The target is an OmpR/PhoB-type domain-containing protein from Burkholderiales, and the binder is a 64-residue minibinder.

Target sequence: MRRSRPVSSATELGDLRFDRDTRRATVRGEPLELSPREWMLLELLLSQRDRVVTKDQIGEAWALDRTEAGAPSSIEVYIHRLRRKLEQSGLSIRTVRGLGYLLEAEA

Starting binder: QRRLSAEEMLREMERMAKESGSKEMYEAYQDFAREYRENPKRDRRILSSVYEEFRKKFEAAMAQ

Co-folded model of the target and the binder:
């Protein structure tokens, strides 16, 4: 009997597991509590791993989602919060001064 | 087609930063160049993306 394996939509990097279909993320198996904007930021950074993501790109991604009505905090605040939530994941968000941010796996 | 080497990308970033007259761009170049020289193997993966975004920023500044 042959078993087919479905193509997984989950991304695994370091100790992070990020599943778009279930909208769940874990670090070392523990659930990651993400606001909608933190989720979108992490999704964008993961899709562009090792590439610079500009503030304009982040703003454009957030503009497509109207679920967080009201004035958003600055991008820097969301980056700070996401950094803290990614502690012990083996990943870091690097600020590239004057250009944007990128997600990379630590050595 | 010829790809730029890592050293050529860094040199071009420096030239662009100086031509822009932008303190912000020059400081961005200096910070990245210092980090690259401290860990070239790590930063080589991202260098092309950093260079591309730096070039876009330069072109936008010069269009003003």
């Amino acid at each position: 009997m042959r078993r087919s394996r479905p193509v997984s939509s989950a991304t695994e990097l370091g100790d992070l597991r990020f599943d778009r279909d279930t909208r769940r993320a874990t670090v070392r198996g523990e659930p990651l509590e993400l606001s909608p904007r933190e989720w979108m930021l992490l999704e964008l950074l993961l899709s562009q791993r090792d590439r610079v993501v500009t503030k304009d790109q982040i703003g454009e991604a957030w503009a497509l989602d109207r679920t967080e009505a009201g004035a958003p905090s600055s991008i820097e605040v969301y980056i700070h919060r996401l950094r803290r939530k990614l502690e012990q994941s083996g990943l870091s968000i690097r600020t590239v001064r004057g250009l944007g941010y990128l997600l990379e796996a630590e050595a | 087609q010829r790809r730029l080497s890592a050293e050529e990308m860094l040199r071009e970033m420096e030239r662009m930063a100086k031509e822009s007259g932008s303190k912000e761009m020059y400081e961005a170049y200096q910070d990245f160049a210092r980090e690259y020289r401290e860990n070239p193997k790590r930063d080589r993966r991202i260098l092309s993306s950093v260079y591309e975004e730096f070039r876009k920023k330069f072109e936008a500044a010069m269009a003003q």

The target site comprises strand residues Arg94, Val96, Leu99, Leu102 and Glu104 and loop residues Asp50, Arg51, Val52, Thr54, Arg97 and Gly98. The starting binder's helix 2 presents acidic side chains to the target's Arg94 and Arg97, while helix 3 lies across the hydrophobic residues and their charged neighbors.

Every structure and outcome here is computed, not measured. Each mutant is made from and compared with the incumbent, the best design so far.

## Mutant 1: E27D, A28L, R42A

Our model suggests that E27D, A28L and R42A together severely hinder recognition of the target. In the incumbent, binder Glu27 and Arg42 form salt bridges with target Arg97 and Glu104, respectively, and Ala28 grazes Arg97. The mutant cannot be placed reliably, so its contacts offer no explanation.

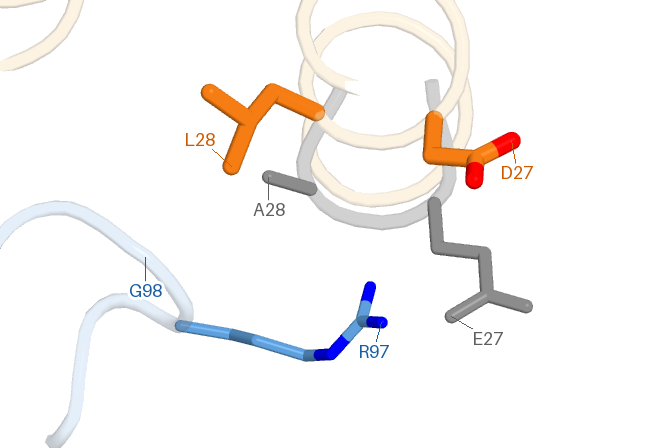
A28L and E27D are shown with target Arg97 and Gly98, with old side chains gray, new ones orange and target residues blue in all close-ups. Only one of the repeated predictions is pictured each time, with dashes for its possible hydrogen bonds; the text goes by what most predictions agree on, which may be fewer bonds.

## Mutant 2: D43N

For D43N, predicted binding shows a gain over the incumbent. Asp43, on binder helix 3, forms a salt bridge with target Arg94 but sits near the like-charged Glu104. Asparagine hydrogen-bonds to Arg94 instead, and binder Arg42 gains packing against that arginine. The neutral amide plausibly keeps a polar contact while relieving repulsion. This mutant becomes the incumbent.

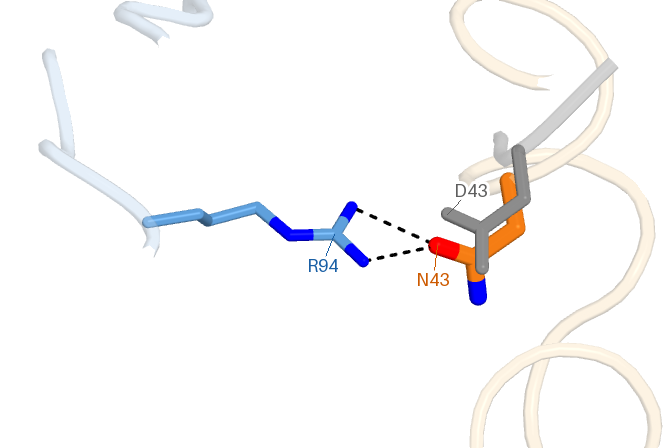
D43N is shown with target Arg94.

## Mutant 3: R42P, E52T, K57L

Predicted affinity after R42P, E52T and K57L stands below that of the incumbent. Proline gives up Arg42's salt bridge with target Glu104 and its packing on Arg94, and the neighboring Asn43 loses its hydrogen bond. Thr52 drops a marginal contact with target Arg51, while Leu57, like the lysine, only brushes Gly98 and Leu99. Proline may disturb helix 3, though its effect is not isolated.

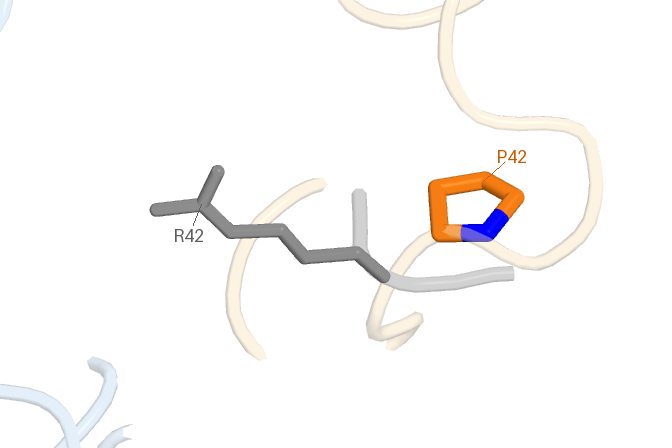
R42P is shown with the old binder laid onto the new pose and no target residue close enough to draw.

## Mutant 4: R42W, N43Y, R45H

The model indicates that R42W, N43Y and R45H greatly impair recognition. Aromatic rings replace the helix 3 side chains that make polar contacts with target Glu104, Arg94 and Asp50, respectively. They may suit this charged patch poorly, but no dependable pose emerges to confirm it.

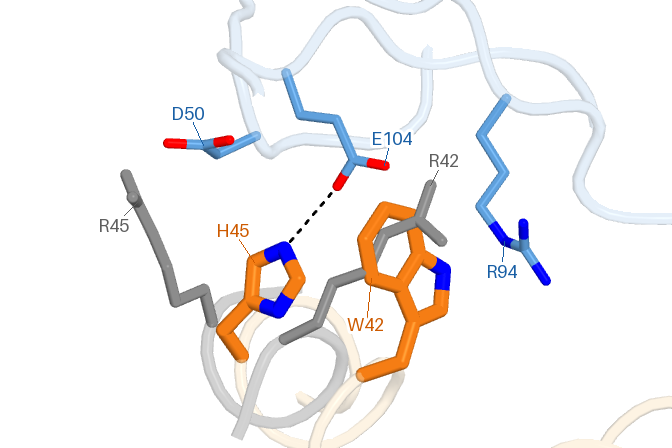
R42W and R45H are shown with target Asp50, Arg94 and Glu104.

## Mutant 5: A28I, D31S, L47A

The A28I, D31S, L47A variant registers a gain in computed binding over the incumbent. On helix 2, Ala28 only grazes target Arg97, whereas isoleucine packs against Gly98 and Leu99. Ser31 keeps the aspartate's packing on Arg97 without its salt bridge. Binder position 47 makes no stable target contact either way, and binder Phe54 loses its packing on target Leu99. Hydrophobic cover from Ile28 is a plausible contributor, but credit belongs to the set. All three mutations join the incumbent.

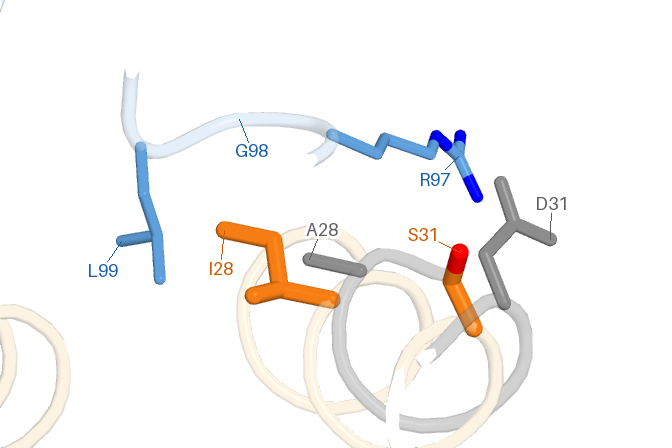
A28I and D31S are shown with target Arg97, Gly98 and Leu99.

## Mutant 6: I28Y, E35Q, I46H

Modelled affinity after I28Y, E35Q and I46H falls far below the incumbent's. Tyr28 packs on target Arg97 and Gly98, leaving Leu99, and Gln35 trades the salt bridge with Arg94 for a faint touch. His46 retains the isoleucine's packing on target Asp50 and Leu102 and adds hydrogen bonds to Glu104 and the Asp50 backbone. These additions apparently cannot offset the other changes.

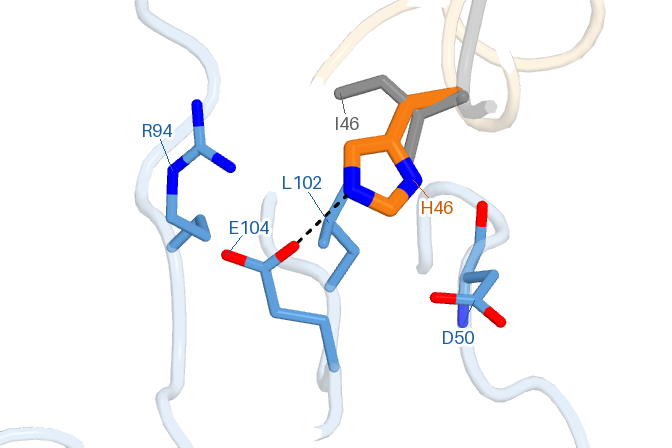
I46H is shown with target Asp50, Arg94, Leu102 and Glu104.

## Mutant 7: I28Y, E52Q, E53H

Our model suggests that I28Y, E52Q and E53H strongly hinder recognition. The pose shifts, with Tyr28 leaving target Gly98 and Leu99 for Arg97. Gln52 loses the glutamate's salt bridge with target Arg51, and His53 exchanges target Val52 and Thr54 for Gly98 while still touching Leu99. Binder Glu27 and Ser31 lose their hold on Arg97. Both Tyr28 mutants fare badly, hinting that the ring fits poorly, although neither tests it alone.

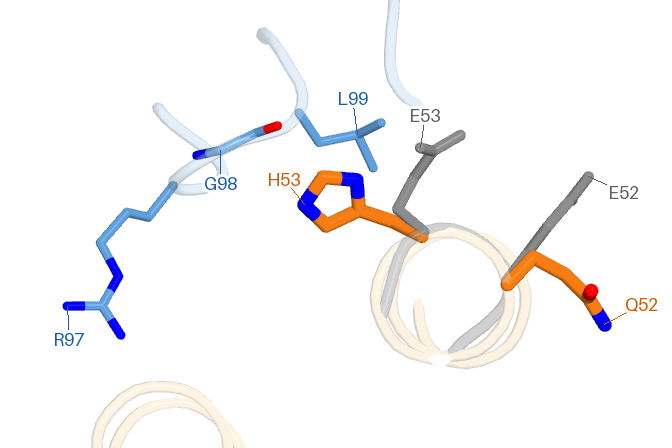
E53H and E52Q are shown with target Arg97, Gly98 and Leu99, the old binder laid onto the new pose.

## Mutant 8: F32V

For F32V, the predicted result is a large loss in binding relative to the incumbent. Phe32, on helix 2, merely skims target Arg94, and valine merely skims Val96. Yet on helix 3, Arg45 loses its packing on target Asp50, and Ile46 loses both Asp50 and Leu102. The phenylalanine probably supports the arrangement of the binder's helices, which a smaller side chain would unsettle.

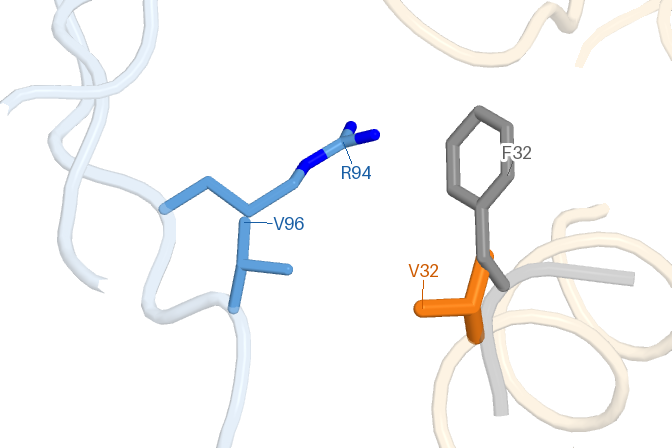
F32V is shown with target Arg94 and Val96.

## Mutant 9: F32I, R45F, I46P

Expected affinity after F32I, R45F and I46P stands far below that of the incumbent. Ile32 only grazes target Leu99, Phe45 packs on Arg94 in place of Asp50, and Pro46 gives up Asp50 and Leu102. The polar contacts of binder Glu27, Arg42 and Asn43 also vanish. Both shrinking Phe32 and placing proline within helix 3 could distort the binding face.

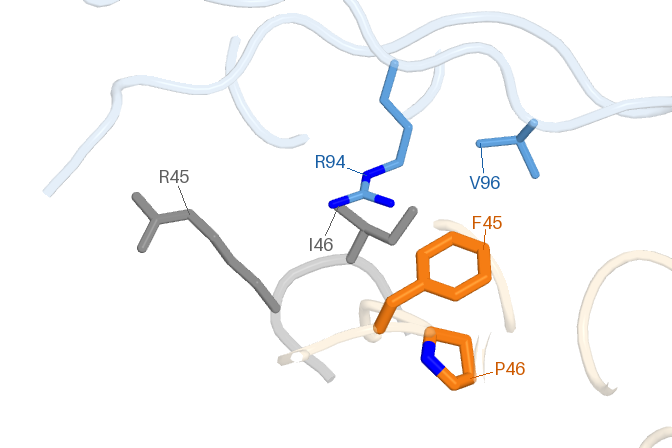
I46P and R45F are shown with target Arg94 and Val96, the old binder laid onto the new pose.

## Mutant 10: N43D

The model suggests that N43D hinders recognition. This reversion turns the hydrogen bond with target Arg94 back into a salt bridge, which might look stronger on paper. The result agrees with mutant 2 in favoring the neutral amide. Repulsion from target Glu104 remains a possible cause, although that close approach is not seen here.

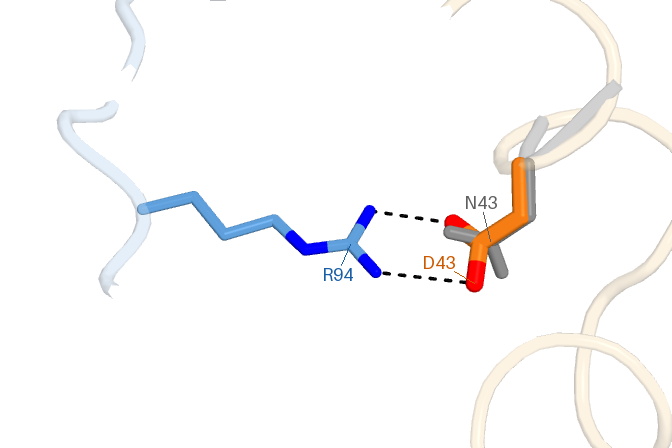
N43D is shown with target Arg94.

## Mutant 11: R45Q, I46M, S49A

The R45Q, I46M, S49A variant shows a loss in computed binding relative to the incumbent. Gln45 and Met46 both let go of target Asp50, with the methionine packing on Arg94 and Leu102. Ala49 still rests on target Arg51 but lacks the hydroxyl that hydrogen-bonds to the backbone of Val52. Binder contacts with target Arg97 are lost too. A looser grip on the Asp50 loop may underlie the decline.

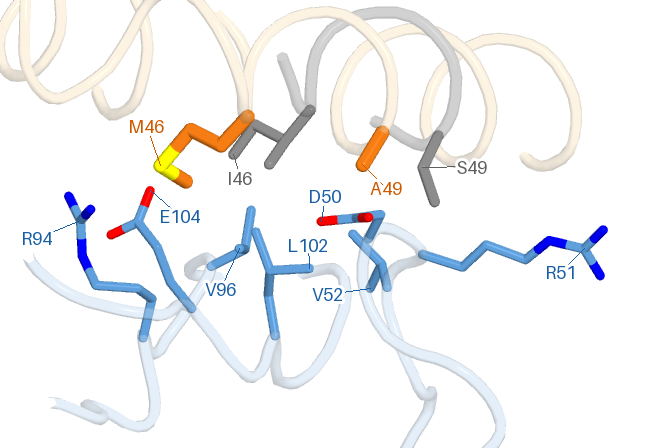
I46M and S49A are shown with target Asp50, Arg51, Val52, Arg94, Val96, Leu102 and Glu104.

## Mutant 12: E53R

Predicted affinity after E53R stands about level with that of the incumbent. Like the glutamate, Arg53 on helix 3 packs against target Val52, Thr54 and Leu99, and it adds hydrogen bonds to Gln57 and the Val52 backbone. Tolerance of a charge reversal suggests that the side chain's aliphatic stem matters more than its tip. The incumbent keeps Glu53.

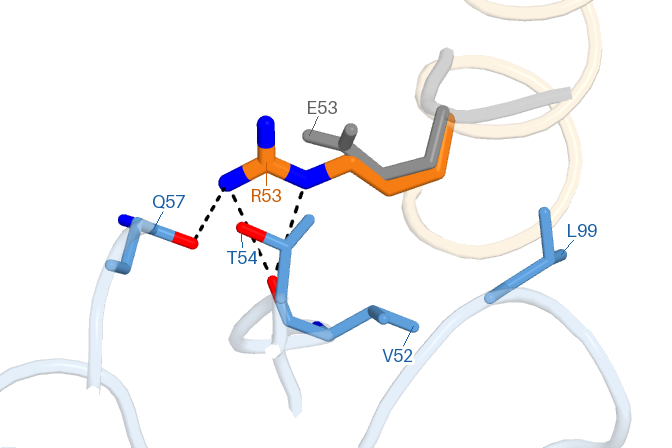
E53R is shown with target Val52, Thr54, Gln57 and Leu99.

## Mutant 13: S49V

Our model suggests that S49V weakens recognition. Valine extends the serine's packing on target Arg51 to Asp50 and Leu102, but its side chain cannot hydrogen-bond to the backbone of target Val52. Binder Arg45 and Ile46 lose Asp50, and Glu27 loses its salt bridge. Together with mutant 11, this points to a preference for a small hydroxyl-bearing residue.

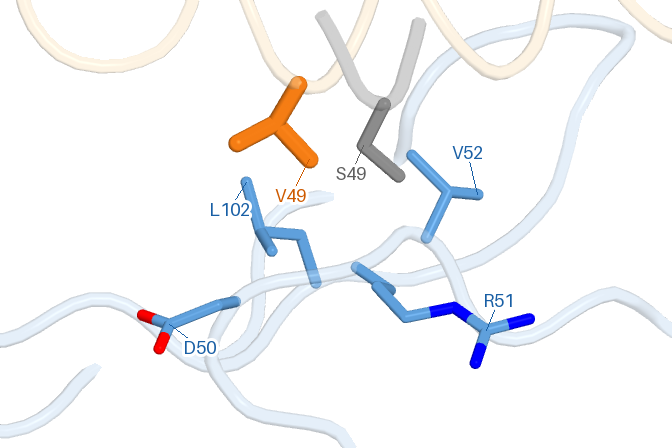
S49V is shown with target Asp50, Arg51, Val52 and Leu102.

## Mutant 14: E27A

For E27A, modelled binding is roughly at parity with the incumbent. The salt bridge from helix 2 to target Arg97 dwindles to a light touch. This ion pair seems to contribute little, so its disappearance is unlikely by itself to explain earlier declines. Glu27 is retained.

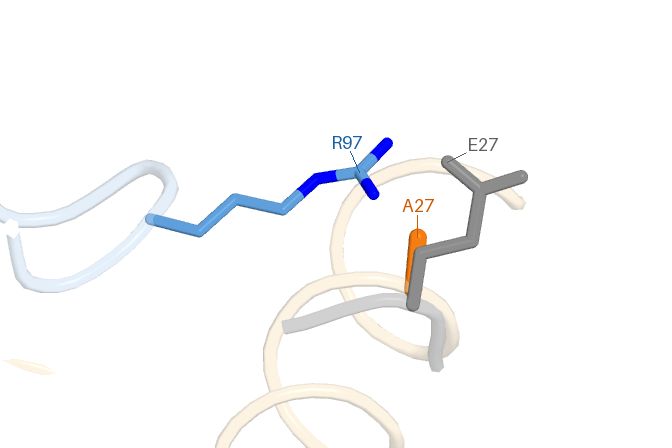
E27A is shown with target Arg97.

## Mutant 15: N43F, E53L, F58Y

Computed affinity after N43F, E53L and F58Y lies below the incumbent's. Phe43 forfeits the hydrogen bond to target Arg94, whereas Leu53 preserves packing on Val52, Thr54 and Leu99. Binder position 58 has no stable target contact before or after. Binder Phe32 gains packing on target Val96, but Ile28 loses Leu99. The missing amide is a reasonable, unproven explanation.

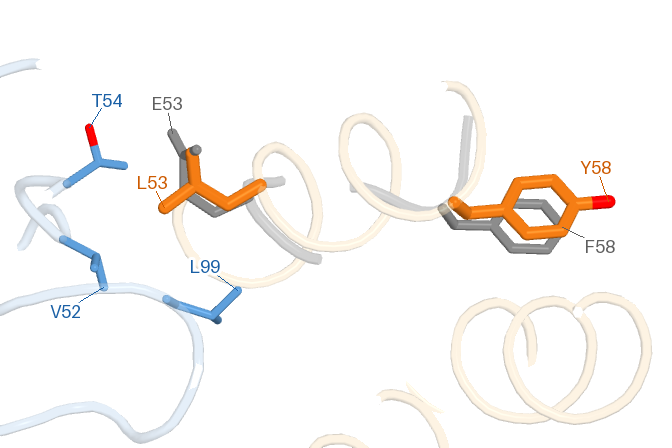
E53L and F58Y are shown with target Val52, Thr54 and Leu99.

## Mutant 16: S31T, V50T, E53P

The model indicates that S31T, V50T and E53P severely hinder recognition. In the incumbent, these binder positions pack on target Arg97, on Val96, and on Val52, Thr54 and Leu99, respectively. The mutant has no trustworthy pose. Proline may disrupt helix 3, and Thr50 would bring a hydroxyl to a hydrophobic contact, but the effects cannot be separated.

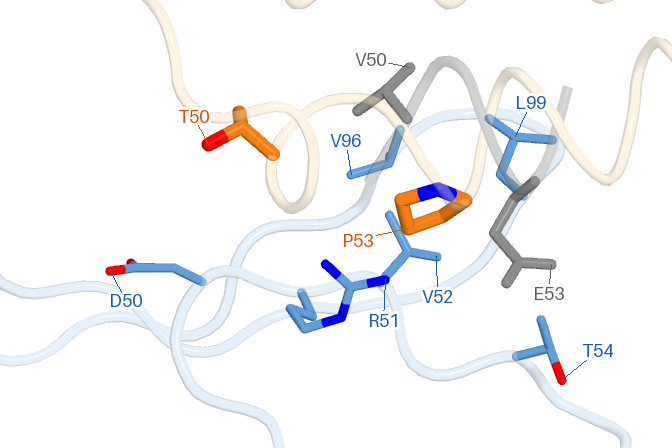
E53P and V50T are shown with target Asp50, Arg51, Val52, Thr54, Val96 and Leu99, the variant laid onto the earlier design's pose.

## Mutant 17: E52T

The E52T variant is near parity with the incumbent in predicted binding. Threonine removes the salt bridge from helix 3 to target Arg51 and makes no lasting contact of its own. That pairing therefore appears dispensable, and the decline in mutant 3 more likely involves its other mutations. The incumbent is unchanged.

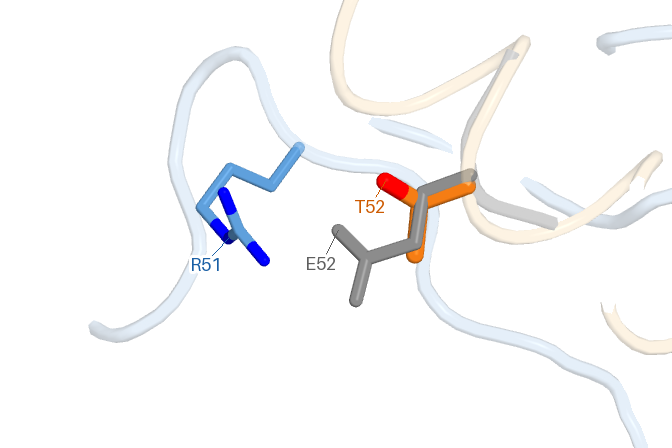
E52T is shown with target Arg51.

## Final design and target preferences

The best design is mutant 5, which carries A28I, D31S, D43N and L47A. Its predicted binding is far better than that of the starting binder, and its interface is modelled with confidence.

Final binder: QRRLSAEEMLREMERMAKESGSKEMYEIYQSFAREYRENPKRNRRIASSVYEEFRKKFEAAMAQ

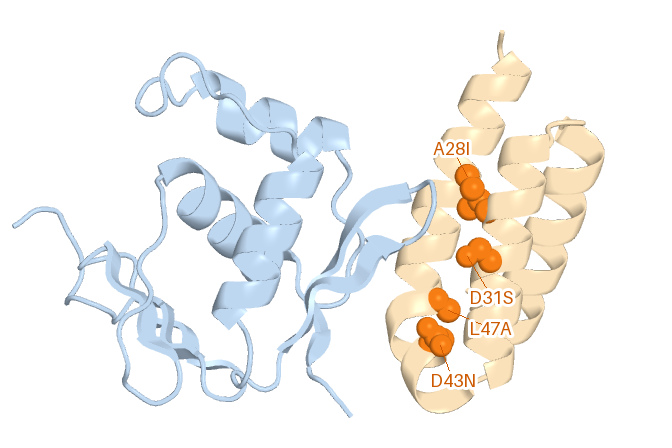
The whole final complex shows the target in pale blue, the binder in pale orange and side chains that differ from the start as orange spheres.

The predictions favor hydrophobic packing across the site, with binder Ile28 on target Gly98 and Leu99, Ile46 on Asp50 and Leu102, and Val50 on Val96. Binder Ser31 rests on target Arg97, while Glu35, Arg42 and Arg45 meet Arg94, Glu104 and Asp50, respectively. These positions were changed only in combinations, so their individual importance is uncertain.

Single mutations give firmer guidance. They favor a neutral amide at binder position 43 facing target Arg94, serine at 49 to hydrogen-bond with the backbone of target Val52, and phenylalanine at 32, probably as structural support. Binder position 53 accepts a long side chain of either charge over target Val52, Thr54 and Leu99, and the salt bridges from binder positions 27 and 52 are each dispensable.

The predictions disfavor aspartate at binder position 43 and valine at 32 or 49. With less certainty, they also argue against aromatic rings at 28 or 43 and proline in helix 3.